The target is CutA, a divalent-cation tolerance protein from Campylobacterales.

Target sequence: MNYCIIQTTYDKKKIASKVATMLLAKKLAACIQLNKIKSFYTYENKLHKDSEYILSIKTKKSKYDEIQSFIKATHPYNLPEIICIDITNASEEYLQWIEENVE

The binder is a nanobody, starting from: DVQLVESGGGLVQAGGSLGLSCAASGTIFGRDTVGWYRQAPGKQREMVATSIGALITDYADSAKGRFTISRDNAKNTVYLQMNSLKPEDTAVYYCNYKKSVLPSVSTDYWGQGTQVTVSS

Folding the sequences together gives this model.
């Protein structure tokens, strides 16, 4: 399908909220959900446990490159999570709504 | 080695303006977070303004509308323009450069500070 969820994480809610608002204002996404999460990862053989805020960005796959560039330009980390998850099936009405709200 | 050198501090009367600058050597700011913090005697160091990835700025409530952070990556320099200064803005102002790879994998670099004194 031509639709996806793009995910990225931020360490501060205020910054995540600003990025979400900016993406919506640019019509790069139809809906963005923000959740508090715990992130567990190993870096240089050391376990890290962080509190973060994840954005789940509902949009068209054609917008991935532009969204990735915007996220990098607003991101405090040099290795930010930026992934695209395909929407393999969804209600026709919801997909139409995404199409109409992403330019 | 990373070094940050602040300049532009001094004595100014209430209502006046000052421009601070911070030049970095031994690194390139790039998209990294840079900012200004201040510490008045007997108080904790507090954020004044930050620039994140060149597109996001964040200000303390006390600075909003009066102070402006900007950066010139070609000169590897960050600025703080301070207008409508008040006696309560009196503090040592510190430049901060935060090089972050991941949320808890980061290094903070600090300048030596520059004194700003606002007289009534």
């Amino acid at each position: 399908m031509n639709y996806c969820i793009i995910q990225t994480t931020y360490d501060k809610k205020k910054i995540a909220s600003k990025v979400a608002t900016m993406l919506l204002a640019k019509k790069l996404a139809a809906c963005i959900q923000l959740n508090k999460i715990k992130s567990f990862y190993t870096y240089e053989n050391k376990l890290h446990k962080d509190s973060e805020y994840i954005l789940s960005i509902k949009t068209k796959k054609s917008k991935y490159d532009e969204i990735q560039s915007f996220i990098k330009a607003t991101h405090p980390y040099n290795l930010p999570e930026i992934i695209c998850i395909d929407i393999t099936n969804a209600s026709e009405e919801y997909l139409q709504w995404i199409e109409e709200n992403v330019e | 080695d990373v070094q940050l050198v602040e300049s532009g501090g001094g004595l100014v009367q209430a209502g006046g303006s000052l421009g601070l600058s911070c030049a970095a050597s031994g690194t390139i700011f790039g998209r990294d977070t840079v900012g200004w913090y201040r510490q008045a005697p007997g108080k904790q160091r507090e954020m004044v303004a930050t620039s994140i990835g060149a597109l996001i700025t964040d200000y303390a409530d006390s600075a909003k509308g009066r102070f402006t952070i900007s950066r010139d990556n070609a000169k590897n320099t960050v600025y703080l323009q301070m207008n409508s200064l008040k006696p309560e803005d009196t503090a040592v102002y510190y430049c901060n450069y935060k090089k972050s790879v991941l949320p808890s994998v980061s290094t903070d670099y600090w300048g030596q500070g520059t004194q700003v004194t606002v007289s009534s």

The site combines a helical face (target Lys14 to Met22 and Phe70 to Thr74), strands bearing Tyr41, Tyr43, His48, Asp50 and Glu52, and loops holding Asp11 and His75 to Pro80. Numbering is sequential along each chain, not by an antibody scheme.

All structures are computed, and each effect comes from comparing modelled interfaces, not from measurement. Each mutant is built on and compared with the reference, the best design so far. Edited residues are the binder's, and their contact partners are the target's.

## Mutant 1

What do Ala54Leu in CDR2 and Val101Leu in CDR3 do? Ala54 grazes target Ala73, while Val101 touches Tyr43 and bonds backbone to backbone with Leu79.

Result: Predicted affinity increases, and this mutant becomes the reference. Leu54 makes a backbone hydrogen bond with Ala73, and the longer Leu101 adds packing on Leu79, plausibly burying more hydrophobic surface. Binder Arg31 also engages target Lys72, His75 and Tyr77.

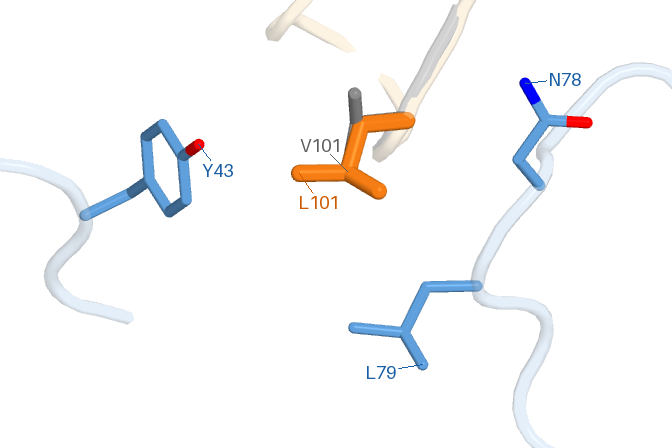
Val101Leu beside Tyr43, Asn78 and Leu79, with the old side chain gray, the new one orange and target residues blue. These views use one predicted model apiece and draw its polar contacts as dashes; the text goes by what most predictions agree on, which may be fewer bonds.

## Mutant 2

What about Lys99Tyr and Ser100Gln in CDR3? Lys99 only brushes target Asn78, which Ser100 holds through its backbone.

Result: The modelled interaction gets stronger, so both edits join the reference. Tyr99 lies against Asn78, while Gln100 keeps the backbone bonds, hydrogen-bonds to Asp11 and rests on Tyr77. Either the ring or the amide's longer reach could be responsible.

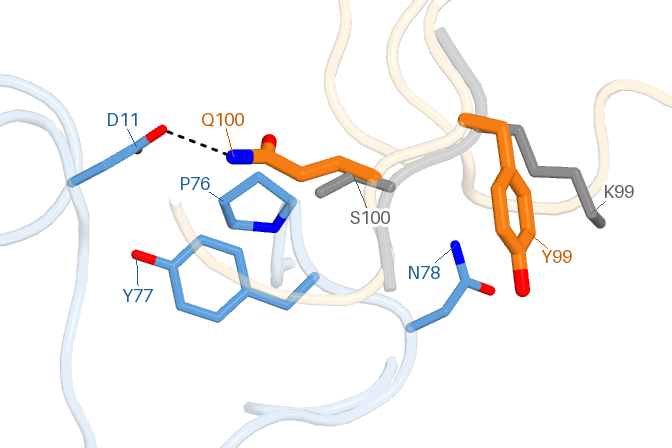
Ser100Gln and Lys99Tyr with target Asp11, Pro76, Tyr77 and Asn78.

## Mutant 3

How do Gln100Ser and Leu101Ile fare? Gln100 reaches target Asp11 and Tyr77, and Leu101 touches Tyr43, Asn78 and Leu79.

Result: The pair is predicted to be harmful. Serine seems too short for Asp11 and Tyr77. Isoleucine, branching nearer the backbone, keeps Tyr43 but stops packing against Asn78 and Leu79.

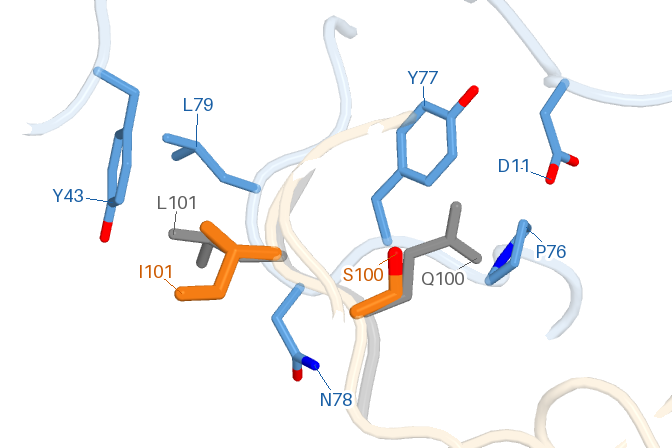
Leu101Ile and Gln100Ser with target Asp11, Tyr43 and Pro76 to Leu79.

## Mutant 4

What follows from Gly53Asp and Leu102Phe? Gly53, in CDR2, skims target Ala73, and Leu102 nestles among Tyr41, Tyr43 and Leu79.

Result: Predicted affinity decreases sharply. Asp53 touches Ala73, Phe102 retains only Tyr41, and binder Asp58 loses its salt bridge to target Lys18. The rigid ring may fit poorly, or a side chain at 53 may displace CDR2.

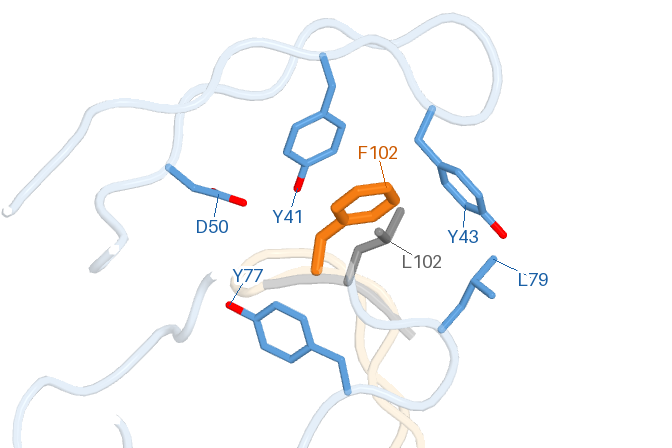
Leu102Phe with target Tyr41, Tyr43, Asp50, Tyr77 and Leu79.

## Mutant 5

What happens with Arg31Tyr and Gln100Arg? Arg31, in CDR1, hydrogen-bonds to the target backbone at Lys72, His75 and Tyr77, and Gln100 bonds to Asp11.

Result: The predicted effect is negative. Arg100 forms a salt bridge with Asp11, but Tyr31 merely leans on Lys72 and Ala73. Losing arginine's hydrogen-bond donors at 31 may outweigh the new charge pair.

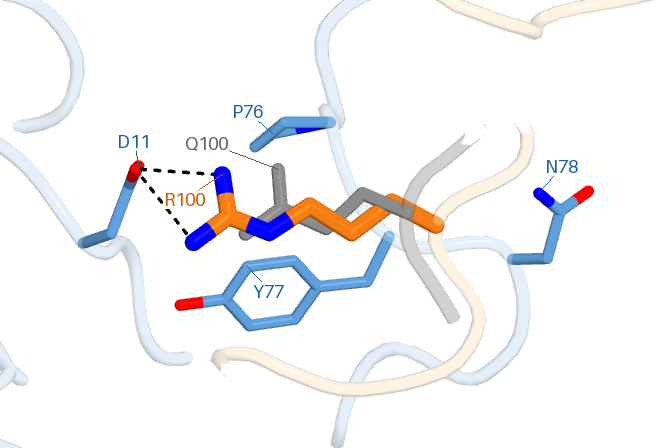
Gln100Arg with target Asp11, Pro76, Tyr77 and Asn78.

## Mutant 6

What do the larger side chains of Leu102Trp and Val105Leu do? Leu102 meets target Tyr41, Tyr43 and Leu79, and Val105 meets Tyr43 and His48.

Result: The modelled interaction gets weaker. Trp102 adds Tyr77 and a bond to the Leu79 backbone, and Leu105 adds Tyr41. However, binder Leu101 lets go of Asn78 and Leu79, suggesting that the bulk crowds it out.

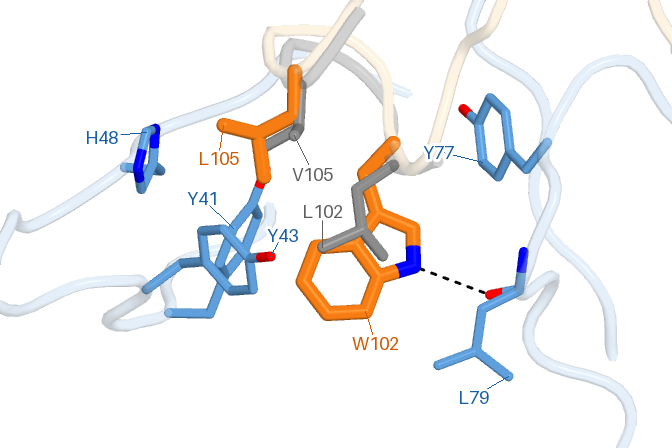
Leu102Trp and Val105Leu with target Tyr41, Tyr43, His48, Tyr77 and Leu79.

## Mutant 7

What if Gln100Arg comes with Leu54Ala? Leu54 now only grazes target Ala73, while Gln100 contacts Asp11, Tyr77 and Asn78.

Result: Predicted affinity decreases. Ala54 has no lasting contact, and Arg100 again pairs with Asp11 and adds Pro76. The contacts do not explain the decline.

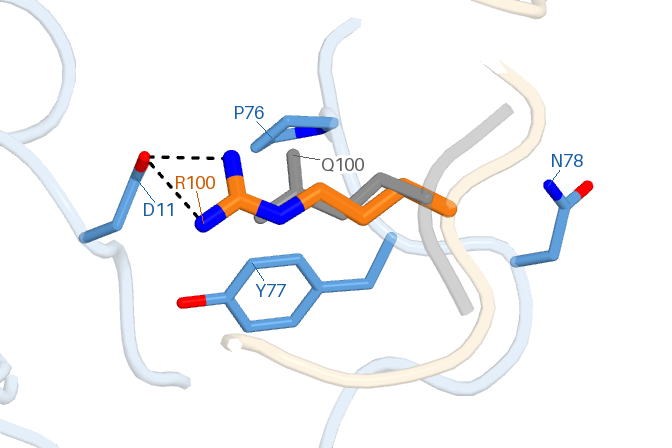
Gln100Arg near target Asp11 and Pro76 to Asn78.

## Mutant 8

How about Gly30Ser with Gln100Ser? Gly30, in CDR1, has no regular partner, whereas Gln100 spans target Asp11 and Tyr77.

Result: The predicted effect is strongly negative. Ser30 finds no partner, and Ser100 keeps only its backbone bonds to Asn78. The drop exceeds that of mutant 3, so the loop may also need glycine's flexibility at 30.

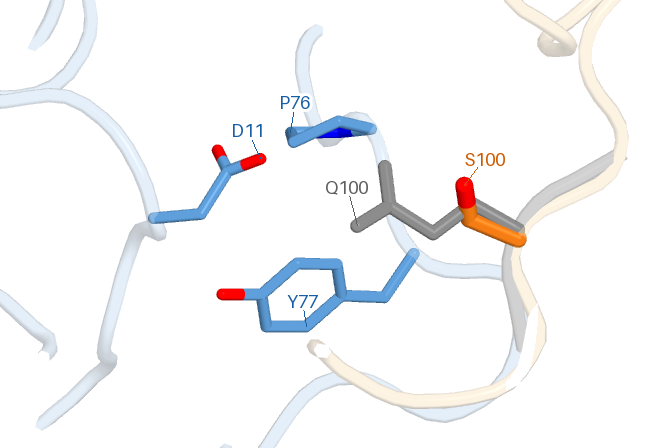
Gln100Ser with target Asp11, Pro76 and Tyr77.

## Mutant 9

What comes of Tyr99Gln and Pro103Tyr? Tyr99 covers target Asn78, and Pro103 sits among Tyr41, Asp50, Glu52 and Tyr77.

Result: The modelled interaction gets much weaker. Gln99 leaves Asn78, as does binder Asp32. Tyr103 loses Asp50 and Tyr77, probably because it is too large for that space.

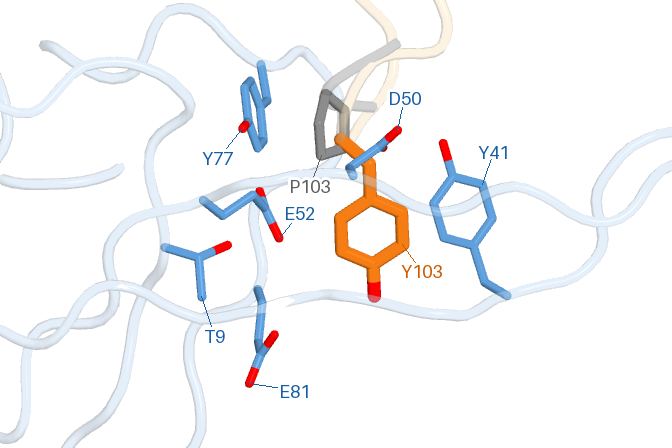
Pro103Tyr with target Thr9, Tyr41, Asp50, Glu52, Tyr77 and Glu81.

## Mutant 10

And Pro103Tyr with Ile52Met? Pro103 lies between the target's strands and Tyr77, while Ile52, in CDR2, touches Ile15 and Pro76.

Result: Predicted affinity decreases. Tyr103 picks up Ser39 but again misses Asp50 and Tyr77. Flexible Met52 only skims Lys12 and Ile15, and binder Thr57 loses its bond to target Lys18, suggesting a looser CDR2.

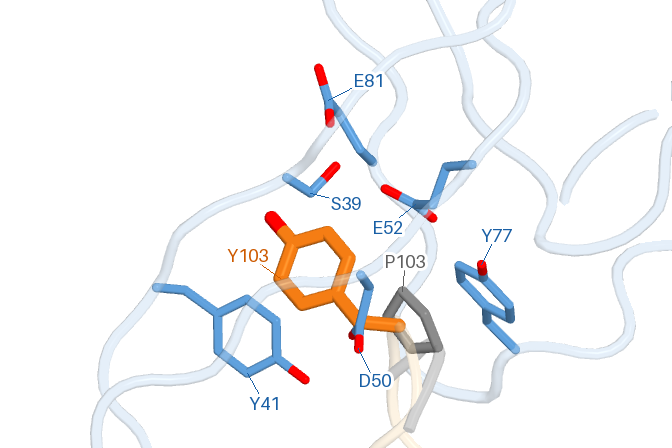
Pro103Tyr with target Ser39, Tyr41, Asp50, Glu52, Tyr77 and Glu81.

## Mutant 11

What do Asp58Met and Leu101Ser change? Asp58, in CDR2, forms salt bridges with target Lys14 and Lys18, and Leu101 contacts Tyr43, Asn78 and Leu79.

Result: Together they are predicted to be harmful. Neutral Met58 touches Lys14 without pairing charges, and small Ser101 holds only Leu79. Both losses plausibly contribute.

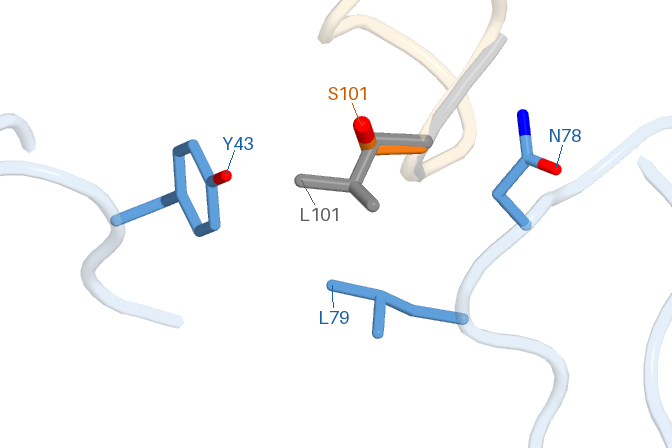
Leu101Ser with target Tyr43, Asn78 and Leu79.

## Mutant 12

How do Gln100Arg and Ser104Arg behave together? Gln100 hydrogen-bonds to target Asp11, and Ser104 to Tyr41, His48 and Asp50.

Result: Predicted affinity decreases steeply. The arginines form salt bridges with Asp11 and Asp50, but serine's side-chain bonds vanish and binder Val105 leaves target His48. Charge pairing apparently cannot replace a small hydroxyl's close fit.

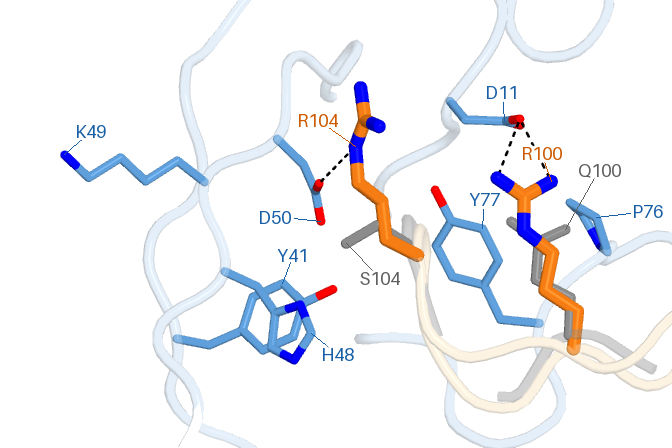
Gln100Arg and Ser104Arg with target Asp11, Tyr41, His48 to Asp50, Pro76 and Tyr77.

## Mutant 13

Where do Ile52Thr and Leu101Ile lead? Ile52 bridges target Ile15 and Pro76, and Leu101 rests on Tyr43, Asn78 and Leu79.

Result: The predicted effect is negative. Smaller, polar Thr52 loses Ile15, and Ile101 keeps backbone bonds but packs only against Tyr43. Reduced hydrophobic contact is a likely cause.

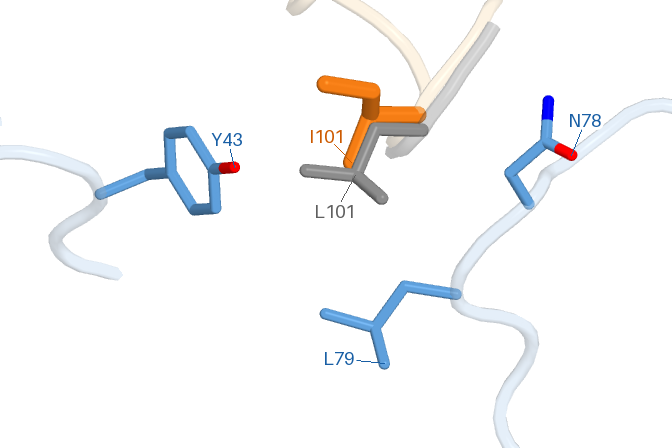
Leu101Ile with target Tyr43, Asn78 and Leu79.

## Mutant 14

What about the aromatic edits Leu55Phe and Leu102Phe? Leu55, in CDR2, touches target Phe70 and Thr74, and Leu102 touches Tyr41, Tyr43 and Leu79.

Result: The modelled interaction gets weaker. Phe55 keeps only Thr74, and Phe102 only Tyr41. Flat rings seem to match these surfaces less well than leucine does.

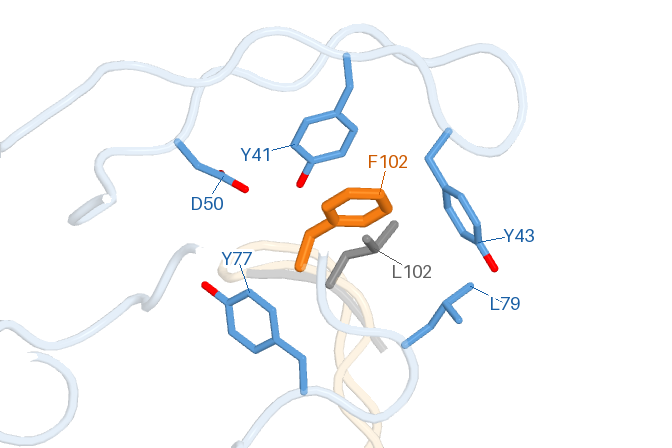
Leu102Phe near target Tyr41, Tyr43, Asp50, Tyr77 and Leu79.

## Mutant 15

How do Ile56Val and Pro103Asn compare? Ile56, in CDR2, contacts target Ile15, Lys18, Met22 and Thr74, and Pro103 contacts Tyr41, Asp50, Glu52 and Tyr77.

Result: Predicted affinity is about unchanged, and the reference stays. Val56 trades Met22 and Thr74 for Lys14. Compact Asn103 loses Tyr41 but gains Asp11 and a hydrogen bond to the Ser51 backbone. Gains and losses may cancel.

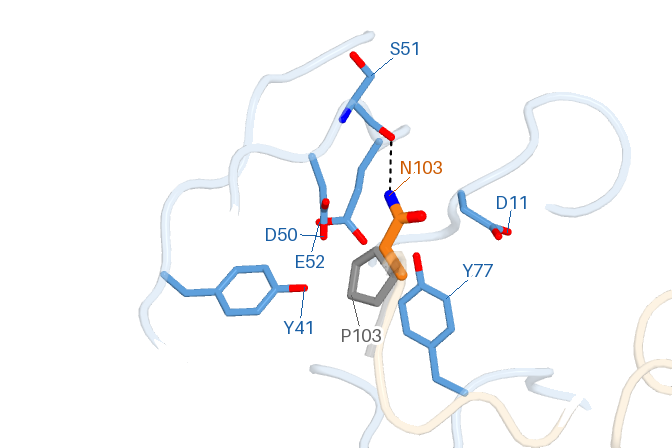
Pro103Asn with target Asp11, Tyr41, Asp50 to Glu52 and Tyr77.

## Mutant 16

What is the effect of Asp58Arg and Ser104Asn? Asp58 pairs with target Lys14 and Lys18, and Ser104 bonds to Tyr41, His48 and Asp50.

Result: The combination is predicted to be harmful. Arg58 touches Ile15 but loses the salt bridges and sits near Lys12, which probably repels it. Asn104, though polar, fails to reproduce serine's side-chain bonds.

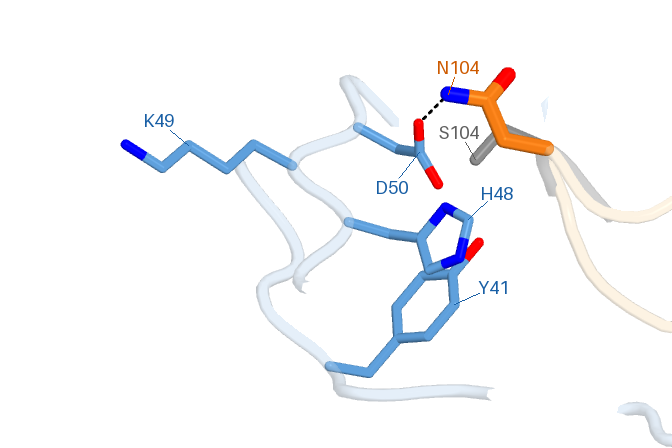
Ser104Asn with target Tyr41, His48, Lys49 and Asp50.

## Mutant 17

What do Gly53Leu and Tyr99Lys bring? Gly53 lightly touches target Ala73, and Tyr99 lies on Asn78.

Result: Predicted affinity decreases greatly. Leu53 reaches Thr74, but Lys99 and binder Asp32 lose Asn78, and binder Ile52 loses Pro76. As in mutant 4, there may be little room for a side chain at 53.

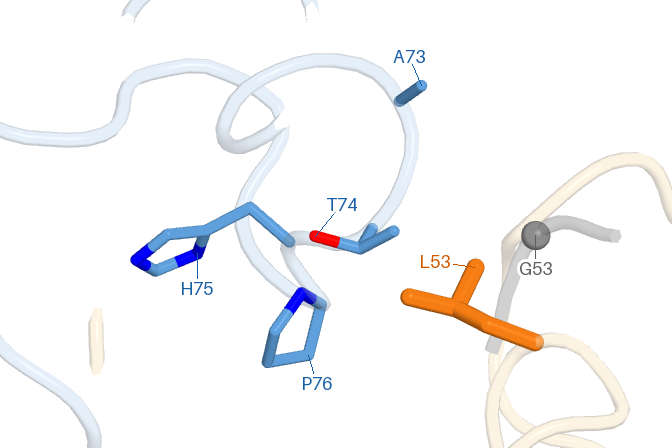
Gly53Leu with target Ala73 to Pro76.

## Mutant 18

How do Ile52Val and Gln100Leu turn out? Ile52 contacts target Ile15 and Pro76, while Gln100 bonds to Asp11 and touches Tyr77.

Result: The predicted effect is negative. Val52 falls short of Ile15. Leu100 lies against Pro76 and Tyr77, but its nonpolar side chain cannot bond to Asp11. Either loss could matter.

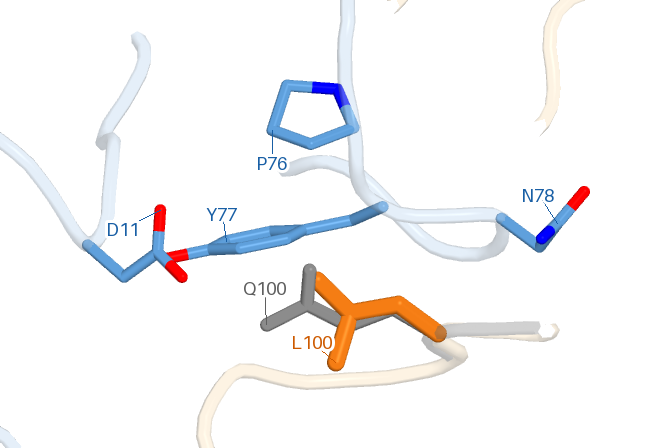
Gln100Leu with target Asp11, Pro76, Tyr77 and Asn78.

## What does this target want?

The best design is mutant 2, carrying Ala54Leu, Lys99Tyr, Ser100Gln and Val101Leu. Its predicted affinity is far above that of the starting design, though the modelled interface is only moderately confident.

Final sequence: DVQLVESGGGLVQAGGSLGLSCAASGTIFGRDTVGWYRQAPGKQREMVATSIGLLITDYADSAKGRFTISRDNAKNTVYLQMNSLKPEDTAVYYCNYKYQLLPSVSTDYWGQGTQVTVSS

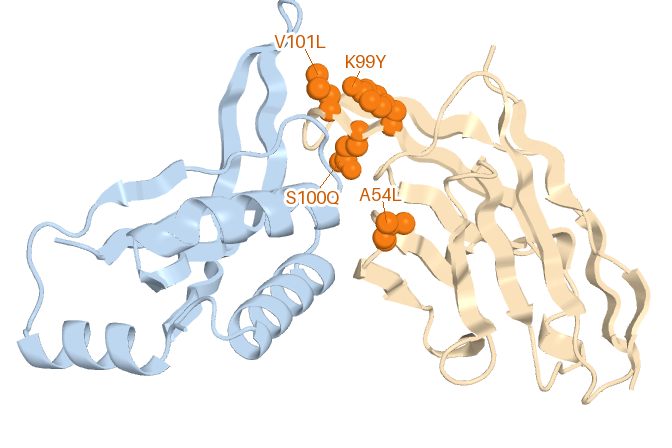
The final complex, with the target pale blue, the binder pale orange and the changed side chains as orange spheres.

Because edits came in pairs, preferences at single positions are inferences. In CDR3, the predictions favor a ring at 99 against target Asn78, glutamine at 100 reaching Asp11, and leucines at 101 and 102 against Tyr43 and Leu79. They also favor a compact residue at 103 and serine at 104 for the bonds to Tyr41, His48 and Asp50.

On the helical side, they favor aliphatic side chains at binder positions 52, 55 and 56, notably isoleucine at 52 to reach target Ile15. An acid at 58 suits Lys14 and Lys18, and arginine at 31 suits the backbone around His75.

The predictions argue against replacing binder Gly53 or perhaps Gly30, placing aromatic bulk at 55, 102 or 103, and putting positive charge at 58. Arginines at 100 and 104 reach target acids, yet every mutant carrying one has lower predicted affinity, so close fit appears to count for more than an extra salt bridge.